# Side-chain swaps in a minibinder for a PTS system IIB component

The starting design was a 71-residue minibinder with three helices touching its target, a PTS system IIB component from the Terrabacteria group. All structures and binding outcomes here were computed, not measured.

Target sequence: MNILLICNAGMSTGIMRLRLEDELKRRGIEGSVNAVPLVELDDYIESAEVFLLGPQIRFAKDDVAAKAGNKLTMVIAPQDFGAMNAKKVMDDIIGNGVNV

Starting design: SYKKGMLKALKTEEGRFLFILTYLEFKEEEKRILKQYKAAGMKDDFLRKALNNIREVIGMYASALIDFINQ

In silico complex, binder last:
Amino acid sequence: MNILLICNAGMSTGIMRLRLEDELKRRGIEGSVNAVPLVELDDYIESAEVFLLGPQIRFAKDDVAAKAGNKLTMVIAPQDFGAMNAKKVMDDIIGNGVNV
Amino acid sequence: SYKKGMLKALKTEEGRFLFILTYLEFKEEEKRILKQYKAAGMKDDFLRKALNNIREVIGMYASALIDFINQ
Repeated sequence: MNILLICNAGMSTGIMRLRLEDELKRRGIEGSVNAVPLVELDDYIESAEVFLLGPQIRFAKDDVAAKAGNKLTMVIAPQDFGAMNAKKVMDDIIGNGVNV
Repeated sequence: SYKKGMLKALKTEEGRFLFILTYLEFKEEEKRILKQYKAAGMKDDFLRKALNNIREVIGMYASALIDFINQ
């Protein structure tokens, strides 16, 4: 499962990326998590399988989903991003039908 | 609601640290977006939407922090 976290750079984005990678490992799911700002999205569209938007860019969800095609595009809820709740985010990804 | 999840996260020292870090980084991002929006003559619809959206999220975080302090 190749996850693209679309959020502006910062320590909070870096922490979320690492926690999501830890959740992949803990669940035995092959893949990676990359974090990019919205302006760099086009360079990662083909390699990504799941598109996660930070809450501060949730206004762009429809634009990202149009580029992602049939791949899952999901906004991280403000409470889950603020708490760095990667477990909840991963549960939501799986709950939206992304099988591994 | 969003606030119940935020108030739960704020009960721990780690949760408060992570929440405040995110809040402060979004405040810095708001400043960058506002500067860009002004430089574009306040006519760029993408930057306007970005500014309005991040202000809404910052407000949600600020409201949860205020409620936590008042309990």

Helix 1 rested on target Pro78 and Gln79. Helix 2 laid nonpolar side chains against target Phe81, Gly82 and Met84, with glutamates reaching target Asn8, Ser12 and Arg19. Helix 3 followed the target loop from Pro55 to Phe59. Below, residues belong to the binder unless marked as the target's.

## Step 1: Ala50Val and Val57Ser

Swapping in Ala50Val and Val57Ser was predicted to compromise binding. On helix 3, position 50 still met target Phe59, but Ser57 only grazed target Pro55, where valine had packed. Losing that nonpolar contact may have been the cost.

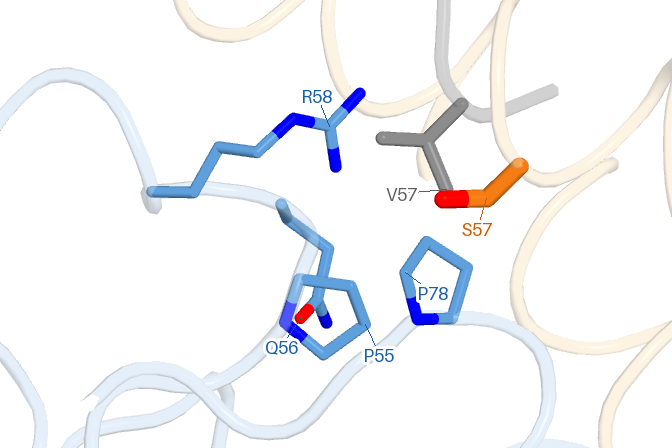
Val57Ser near target Pro55, Arg58 and Pro78, with the old side chain gray, the new one orange and target residues blue. Dashes in these pictures mark polar contacts in a single prediction; the text counts only contacts that most of the models share.

## Step 2: Tyr2Ser and Glu29Tyr

The computed verdict on Tyr2Ser with Glu29Tyr was essentially unchanged binding. Position 2 stayed peripheral. Tyr29 lay against target Asn8 and Gln56 without glutamate's hydrogen bonds, suggesting those bonds were dispensable.

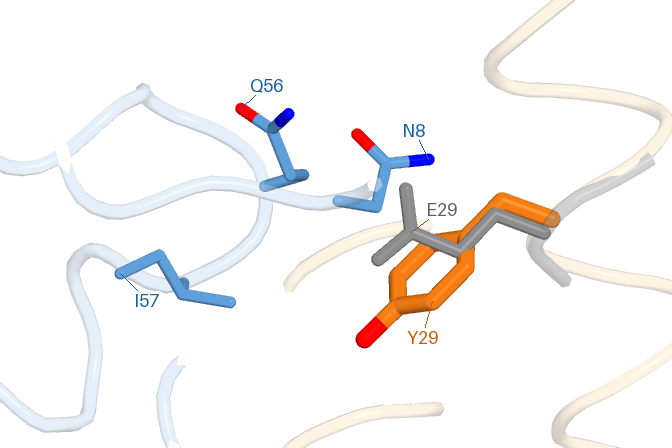
Glu29Tyr beside target Asn8, Gln56 and Ile57.

## Step 3: Tyr2Trp

Against the running best, Tyr2Trp was predicted to leave binding about the same. Either ring on helix 1 merely brushed target Gln79.

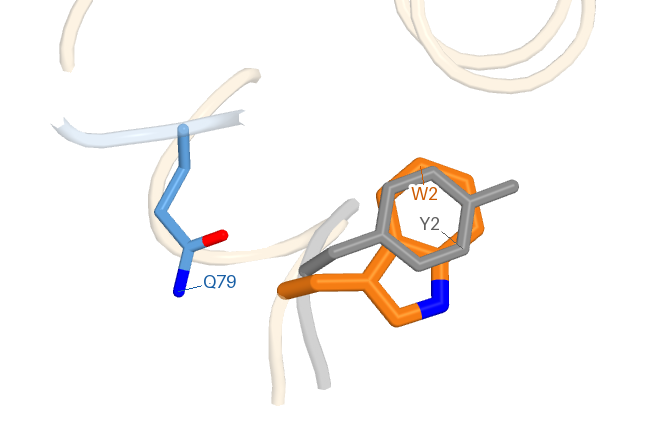
Tyr2Trp beside target Gln79.

## Step 4: Phe26Thr and Met60Tyr

Once Phe26Thr and Met60Tyr were in place, modelled binding was far looser. Phe26 had spanned target Pro55, Gln56 and Phe81; threonine reached only the glutamine, adding a hydrogen bond. Tyr60 kept methionine's contact with target Pro78. Removing the ring at 26 may have left a gap, though neither swap was tested alone.

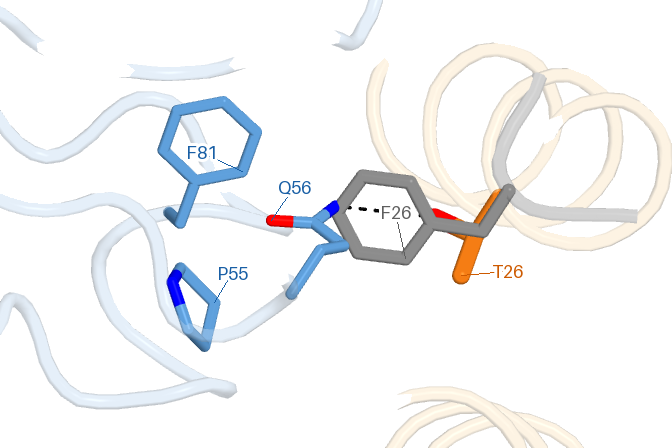
Phe26Thr among target Pro55, Gln56 and Phe81.

## Step 5: Tyr2Trp and Lys49Arg

Tyr2Trp with Lys49Arg won on predicted binding, replacing the starting design as the running best. Trp2 still only brushed target Gln79 and had been neutral alone, which pointed to Arg49. Like lysine, it lay against target Phe59, but its flat, charged guanidinium group may suit that aromatic ring better.

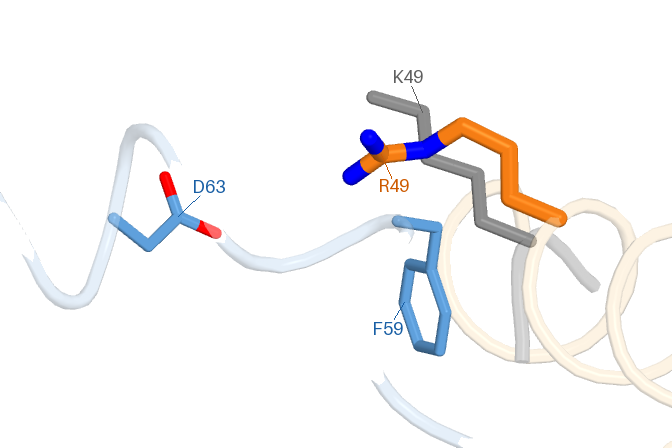
Lys49Arg near target Phe59 and Asp63.

## Step 6: Phe19Ile

Phe19Ile gave a better predicted binder and was carried forward. This helix 2 position kept touching target Gly82 and recovered a backbone-to-backbone hydrogen bond with it, lost in the previous step. Arg49 also gained a hydrogen bond to the backbone of target Phe59. The smaller side chain perhaps let the helices settle more snugly.

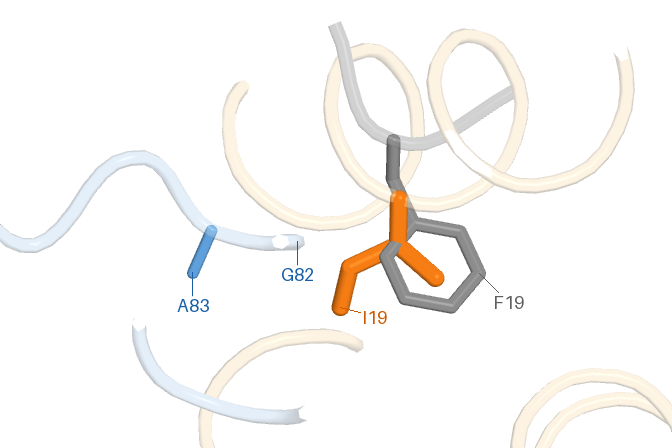
Phe19Ile beside target Gly82 and Ala83.

## Step 7: Thr22Tyr, Phe26Trp and Ala50Trp

Making Thr22Tyr, Phe26Trp and Ala50Trp together was expected to compromise binding severely. Tyr22 added contacts with target Ser12 and Met84, and Trp50 with target Asn8 and Ile57. However, position 26 left target Pro55, and Ile19 lost its backbone hydrogen bond. Three enlarged side chains may have disturbed the fit.

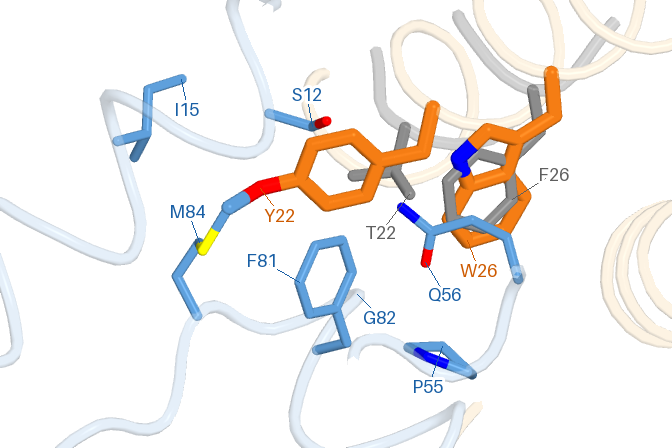
Thr22Tyr and Phe26Trp near target Ser12, Pro55, Gln56, Phe81 and Met84.

## Step 8: Leu18Asn and Glu29Gln

For Leu18Asn with Glu29Gln, the predicted verdict was little change. Asn18 kept leucine's contacts with target Ala83 and Met84 and hydrogen-bonded to the alanine's backbone. Gln29 bonded to target Asn8 as glutamate had, so charge seemed unnecessary there.

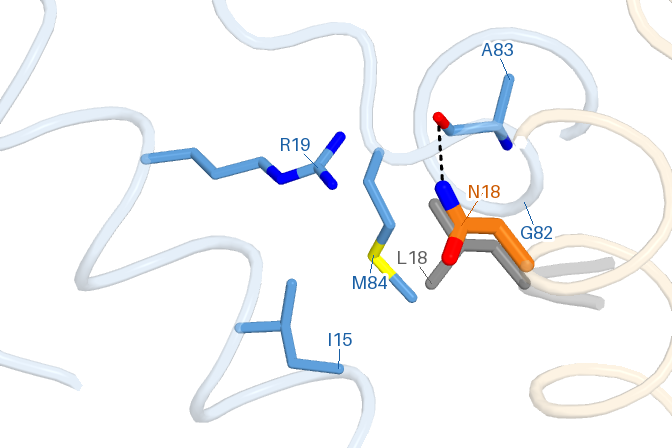
Leu18Asn near target Ile15, Ala83 and Met84.

## Step 9: Gly5Thr, Leu21Ile and Thr22Ile

Gly5Thr, Leu21Ile and Thr22Ile were predicted to leave the binder level with the running best. Thr5 settled against target Gln79, and Ile22 added target Ser12 and Met84. Meanwhile Ile21 largely withdrew from target Met11 and Ile19 lost its backbone hydrogen bond, so gains and losses may have cancelled.

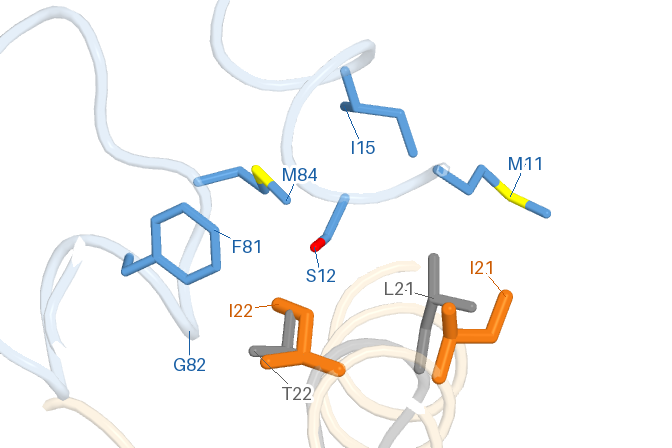
Thr22Ile and Leu21Ile near target Met11, Ser12, Phe81 and Met84.

## Step 10: Tyr61Leu

With Tyr61Leu, the binder was modelled to bind far more loosely. On helix 3, Tyr61 had covered target Pro78 and Gly82 and hydrogen-bonded to both backbones. Leucine, shorter and lacking a hydroxyl, made no lasting contact. This single swap marked the tyrosine as a likely anchor.

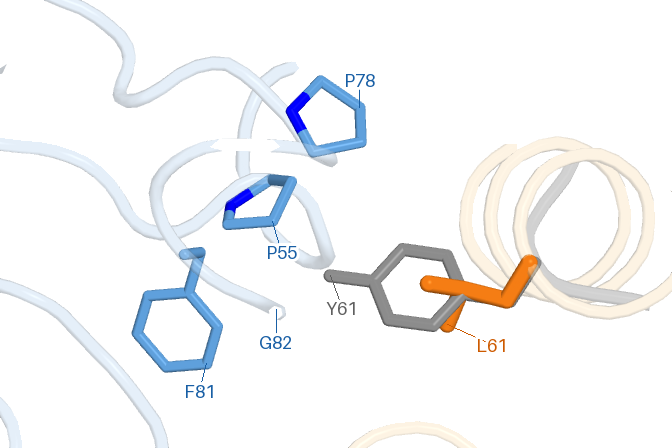
Tyr61Leu near target Pro78, Phe81 and Gly82.

## Step 11: Gly5Asp, Leu18Asn and Thr22Val

Gly5Asp, Leu18Asn and Thr22Val together won on computed binding and entered the running best. Asp5 rested on target Gln79, which glycine had hardly reached, while Asn18 kept target Met84 but released target Ala83. Val22 replaced threonine's hydroxyl with a methyl, plausibly a better match for the same neighbours, target Phe81 and Gly82. No single swap could be credited.

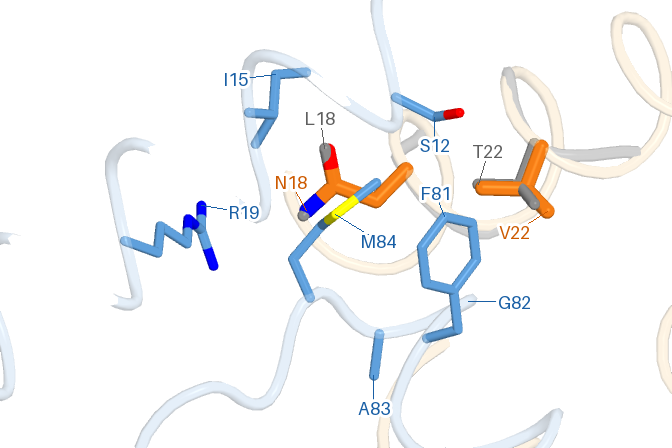
Leu18Asn and Thr22Val near target Phe81, Gly82, Ala83 and Met84.

## Step 12: Trp2Phe, Asn18Met and Glu56Trp

Trp2Phe, Asn18Met and Glu56Trp gave a poorer predicted binder. Phe2 added target Pro78, and Met18 added target Ile15 and Ala83. Trp56, however, traded a salt bridge with target Arg58 for simple packing, a loss that may have outweighed the new contacts.

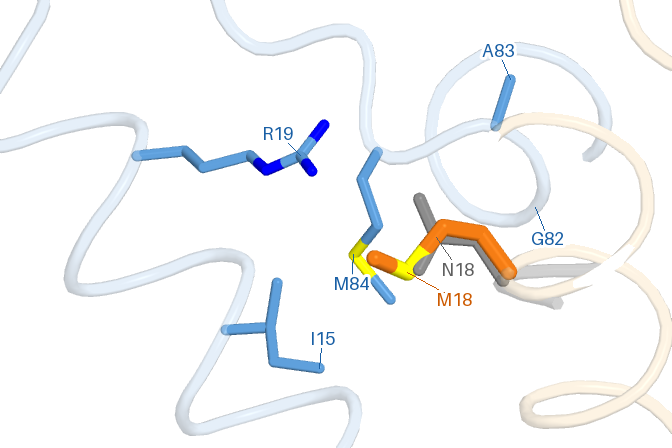
Asn18Met near target Ile15, Ala83 and Met84.

## Step 13: Trp2Tyr and Asp5Glu

Making Trp2Tyr and Asp5Glu was expected to leave binding largely untouched. Both conservative swaps preserved helix 1's contacts with target Gln79.

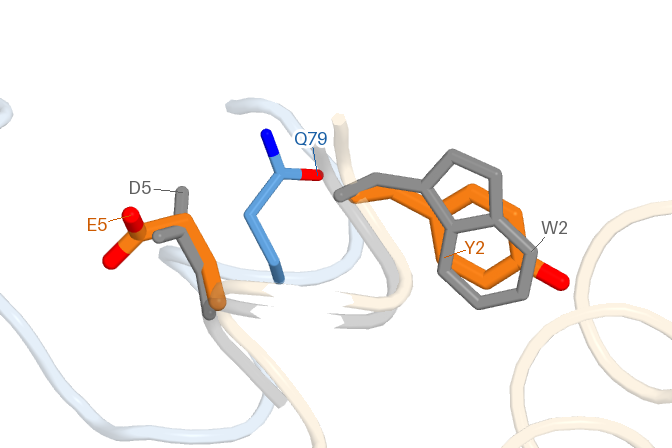
Asp5Glu and Trp2Tyr beside target Gln79.

## Step 14: Glu14Tyr and Arg49Tyr

The computed verdict on Glu14Tyr with Arg49Tyr was reduced binding. Tyr14 gave up the salt bridge to target Arg19 and only skimmed the surface. Tyr49 stayed on target Phe59 without arginine's hydrogen bond to its backbone. Either change could have contributed.

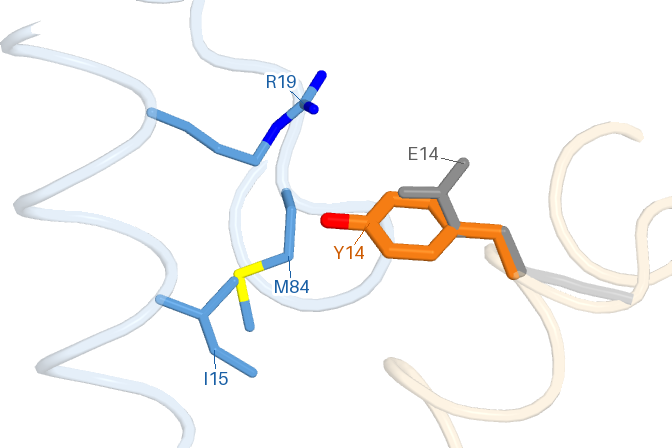
Glu14Tyr near target Ile15, Arg19 and Met84.

## Step 15: Phe26Tyr

Against the running best, Phe26Tyr was predicted to change binding little. Tyrosine hydrogen-bonded to target Gln56 while losing target Pro55 and Phe81. Threonine had made the same exchange in step 4, so those lost contacts alone did not explain the earlier drop; the missing ring or Met60Tyr might have.

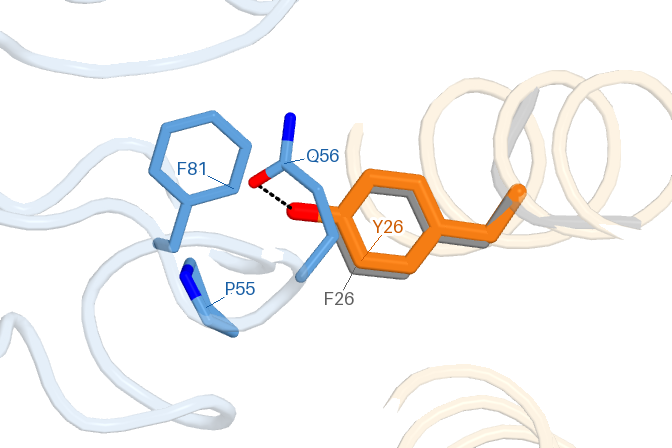
Phe26Tyr among target Pro55, Gln56 and Phe81.

## Step 16: Val22Thr and Ile54Thr

Once Val22Thr and Ile54Thr were introduced, predicted binding was much looser. Thr22 kept valine's partners, whereas Thr54 scarcely reached target Gln56, against which isoleucine had packed. Earlier running bests had tolerated Thr22, so suspicion fell mainly on the lost nonpolar bulk at 54, though both swaps may have mattered.

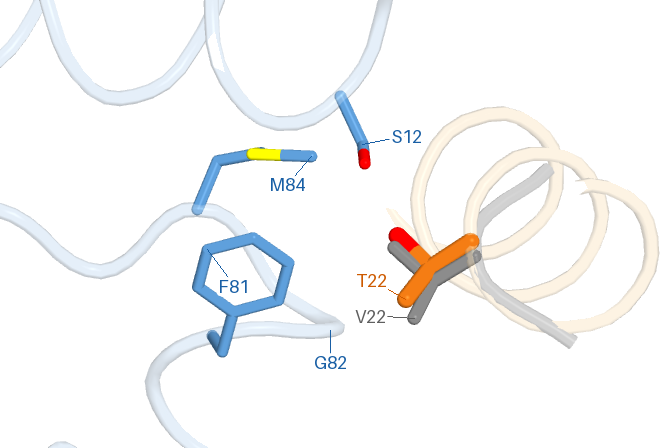
Val22Thr near target Phe81 and Gly82.

## Step 17: Leu21Tyr and Glu25Trp

Leu21Tyr with Glu25Trp lost heavily on modelled binding. Glu25 had hydrogen-bonded to the backbones of target Met11 and Ser12 and to the serine side chain. These begin a helix, where exposed amide groups typically welcome a carboxylate. Trp25 bonded to the backbone of target Ala9 instead, probably a poor substitute. Tyr21 kept target Met11 and exchanged target Ser12 for target Ile15.

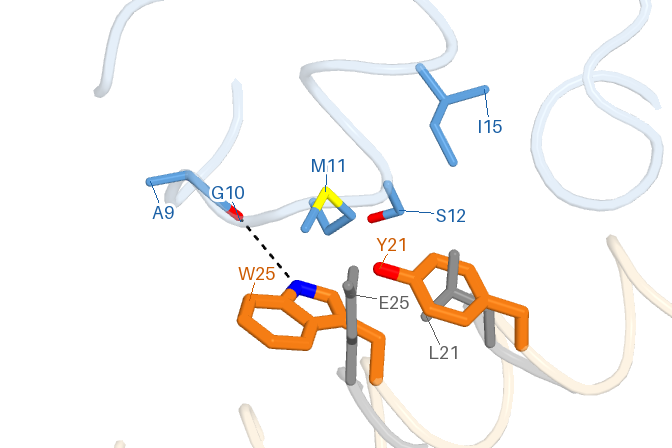
Glu25Trp and Leu21Tyr near target Ala9, Met11, Ser12 and Ile15.

## Step 18: Arg49Ile and Val57Tyr

Arg49Ile with Val57Tyr gave a far poorer predicted binder. Ile49 still touched target Phe59 but lacked arginine's charge and hydrogen bond. Tyr57 kept target Pro55 and Pro78 and even added a hydrogen bond to target Arg58. The contacts did not readily explain so large a drop.

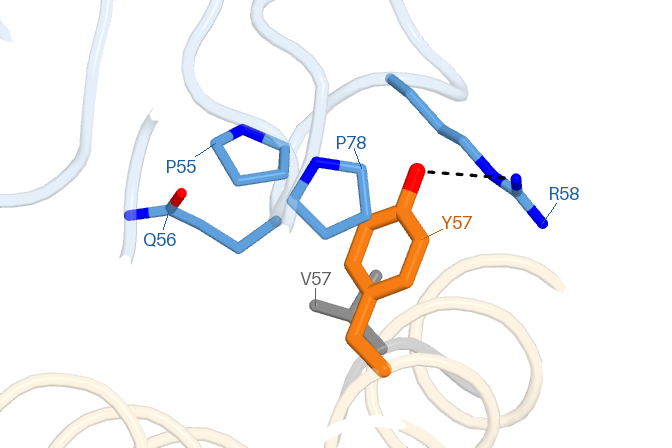
Val57Tyr near target Pro55, Arg58 and Pro78.

## Step 19: Leu21Gln, Glu25Asn and Ala50Met

Making Leu21Gln, Glu25Asn and Ala50Met was predicted to weaken binding greatly. The shorter, neutral Asn25 kept a hydrogen bond to target Ser12 but lost both bonds to the target backbone, again implicating that site. Gln21 also gave up leucine's packing against target Met11 and Ser12, while Met50 stayed on target Phe59.

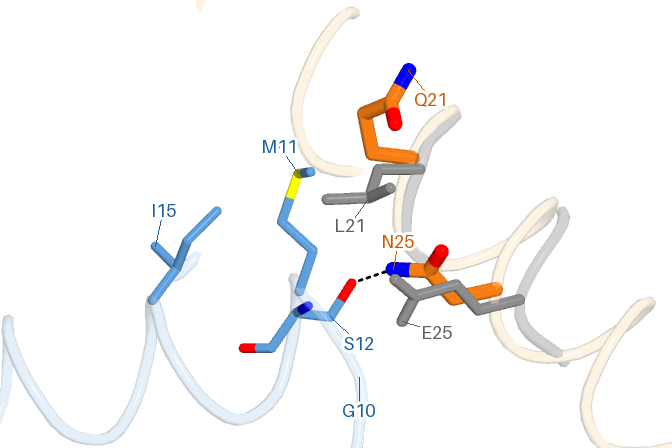
Glu25Asn and Leu21Gln near target Gly10, Met11 and Ser12.

## The final design

The best design overall came from step 11 and carried Tyr2Trp, Gly5Asp, Leu18Asn, Phe19Ile, Thr22Val and Lys49Arg. It was predicted to bind far better than the start, with a confidently modelled interface.

Final sequence: SWKKDMLKALKTEEGRFNIILVYLEFKEEEKRILKQYKAAGMKDDFLRRALNNIREVIGMYASALIDFINQ

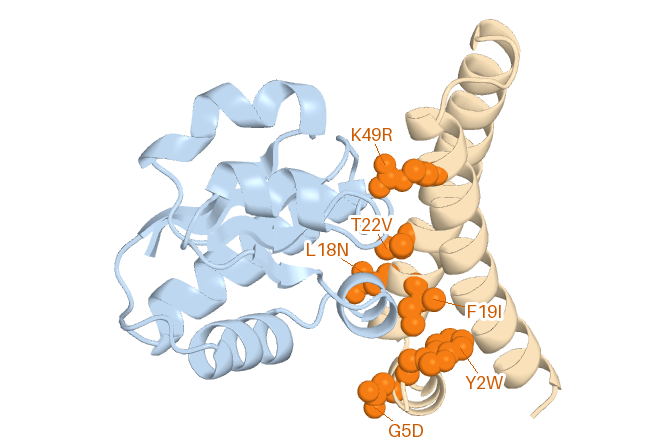
The final complex, with the target pale blue, the binder pale orange and side chains that differ from the start as orange spheres.

## What this target wants

The predictions favored tyrosine at binder position 61, reaching the backbone of target Pro78 and Gly82; this was the clearest single-swap evidence. Combined swaps supported Glu25 at target Met11 and Ser12, nonpolar Ile54 and Val57 along target Pro55 and Gln56, and Arg49 on target Phe59. Glu14 and Glu56 seemed worth keeping opposite target Arg19 and Arg58.

On helix 2, the models preferred compact nonpolar side chains, Ile19 and probably Val22, near target Gly82, with phenylalanine or tyrosine at 26. Positions 2 and 29 tolerated variety. The predictions disfavored shortening the anchors, replacing the nonpolar helix 3 contacts with small polar groups, trading salt bridges for aromatics, and adding several bulky rings at once, even when those rings touched more of the target.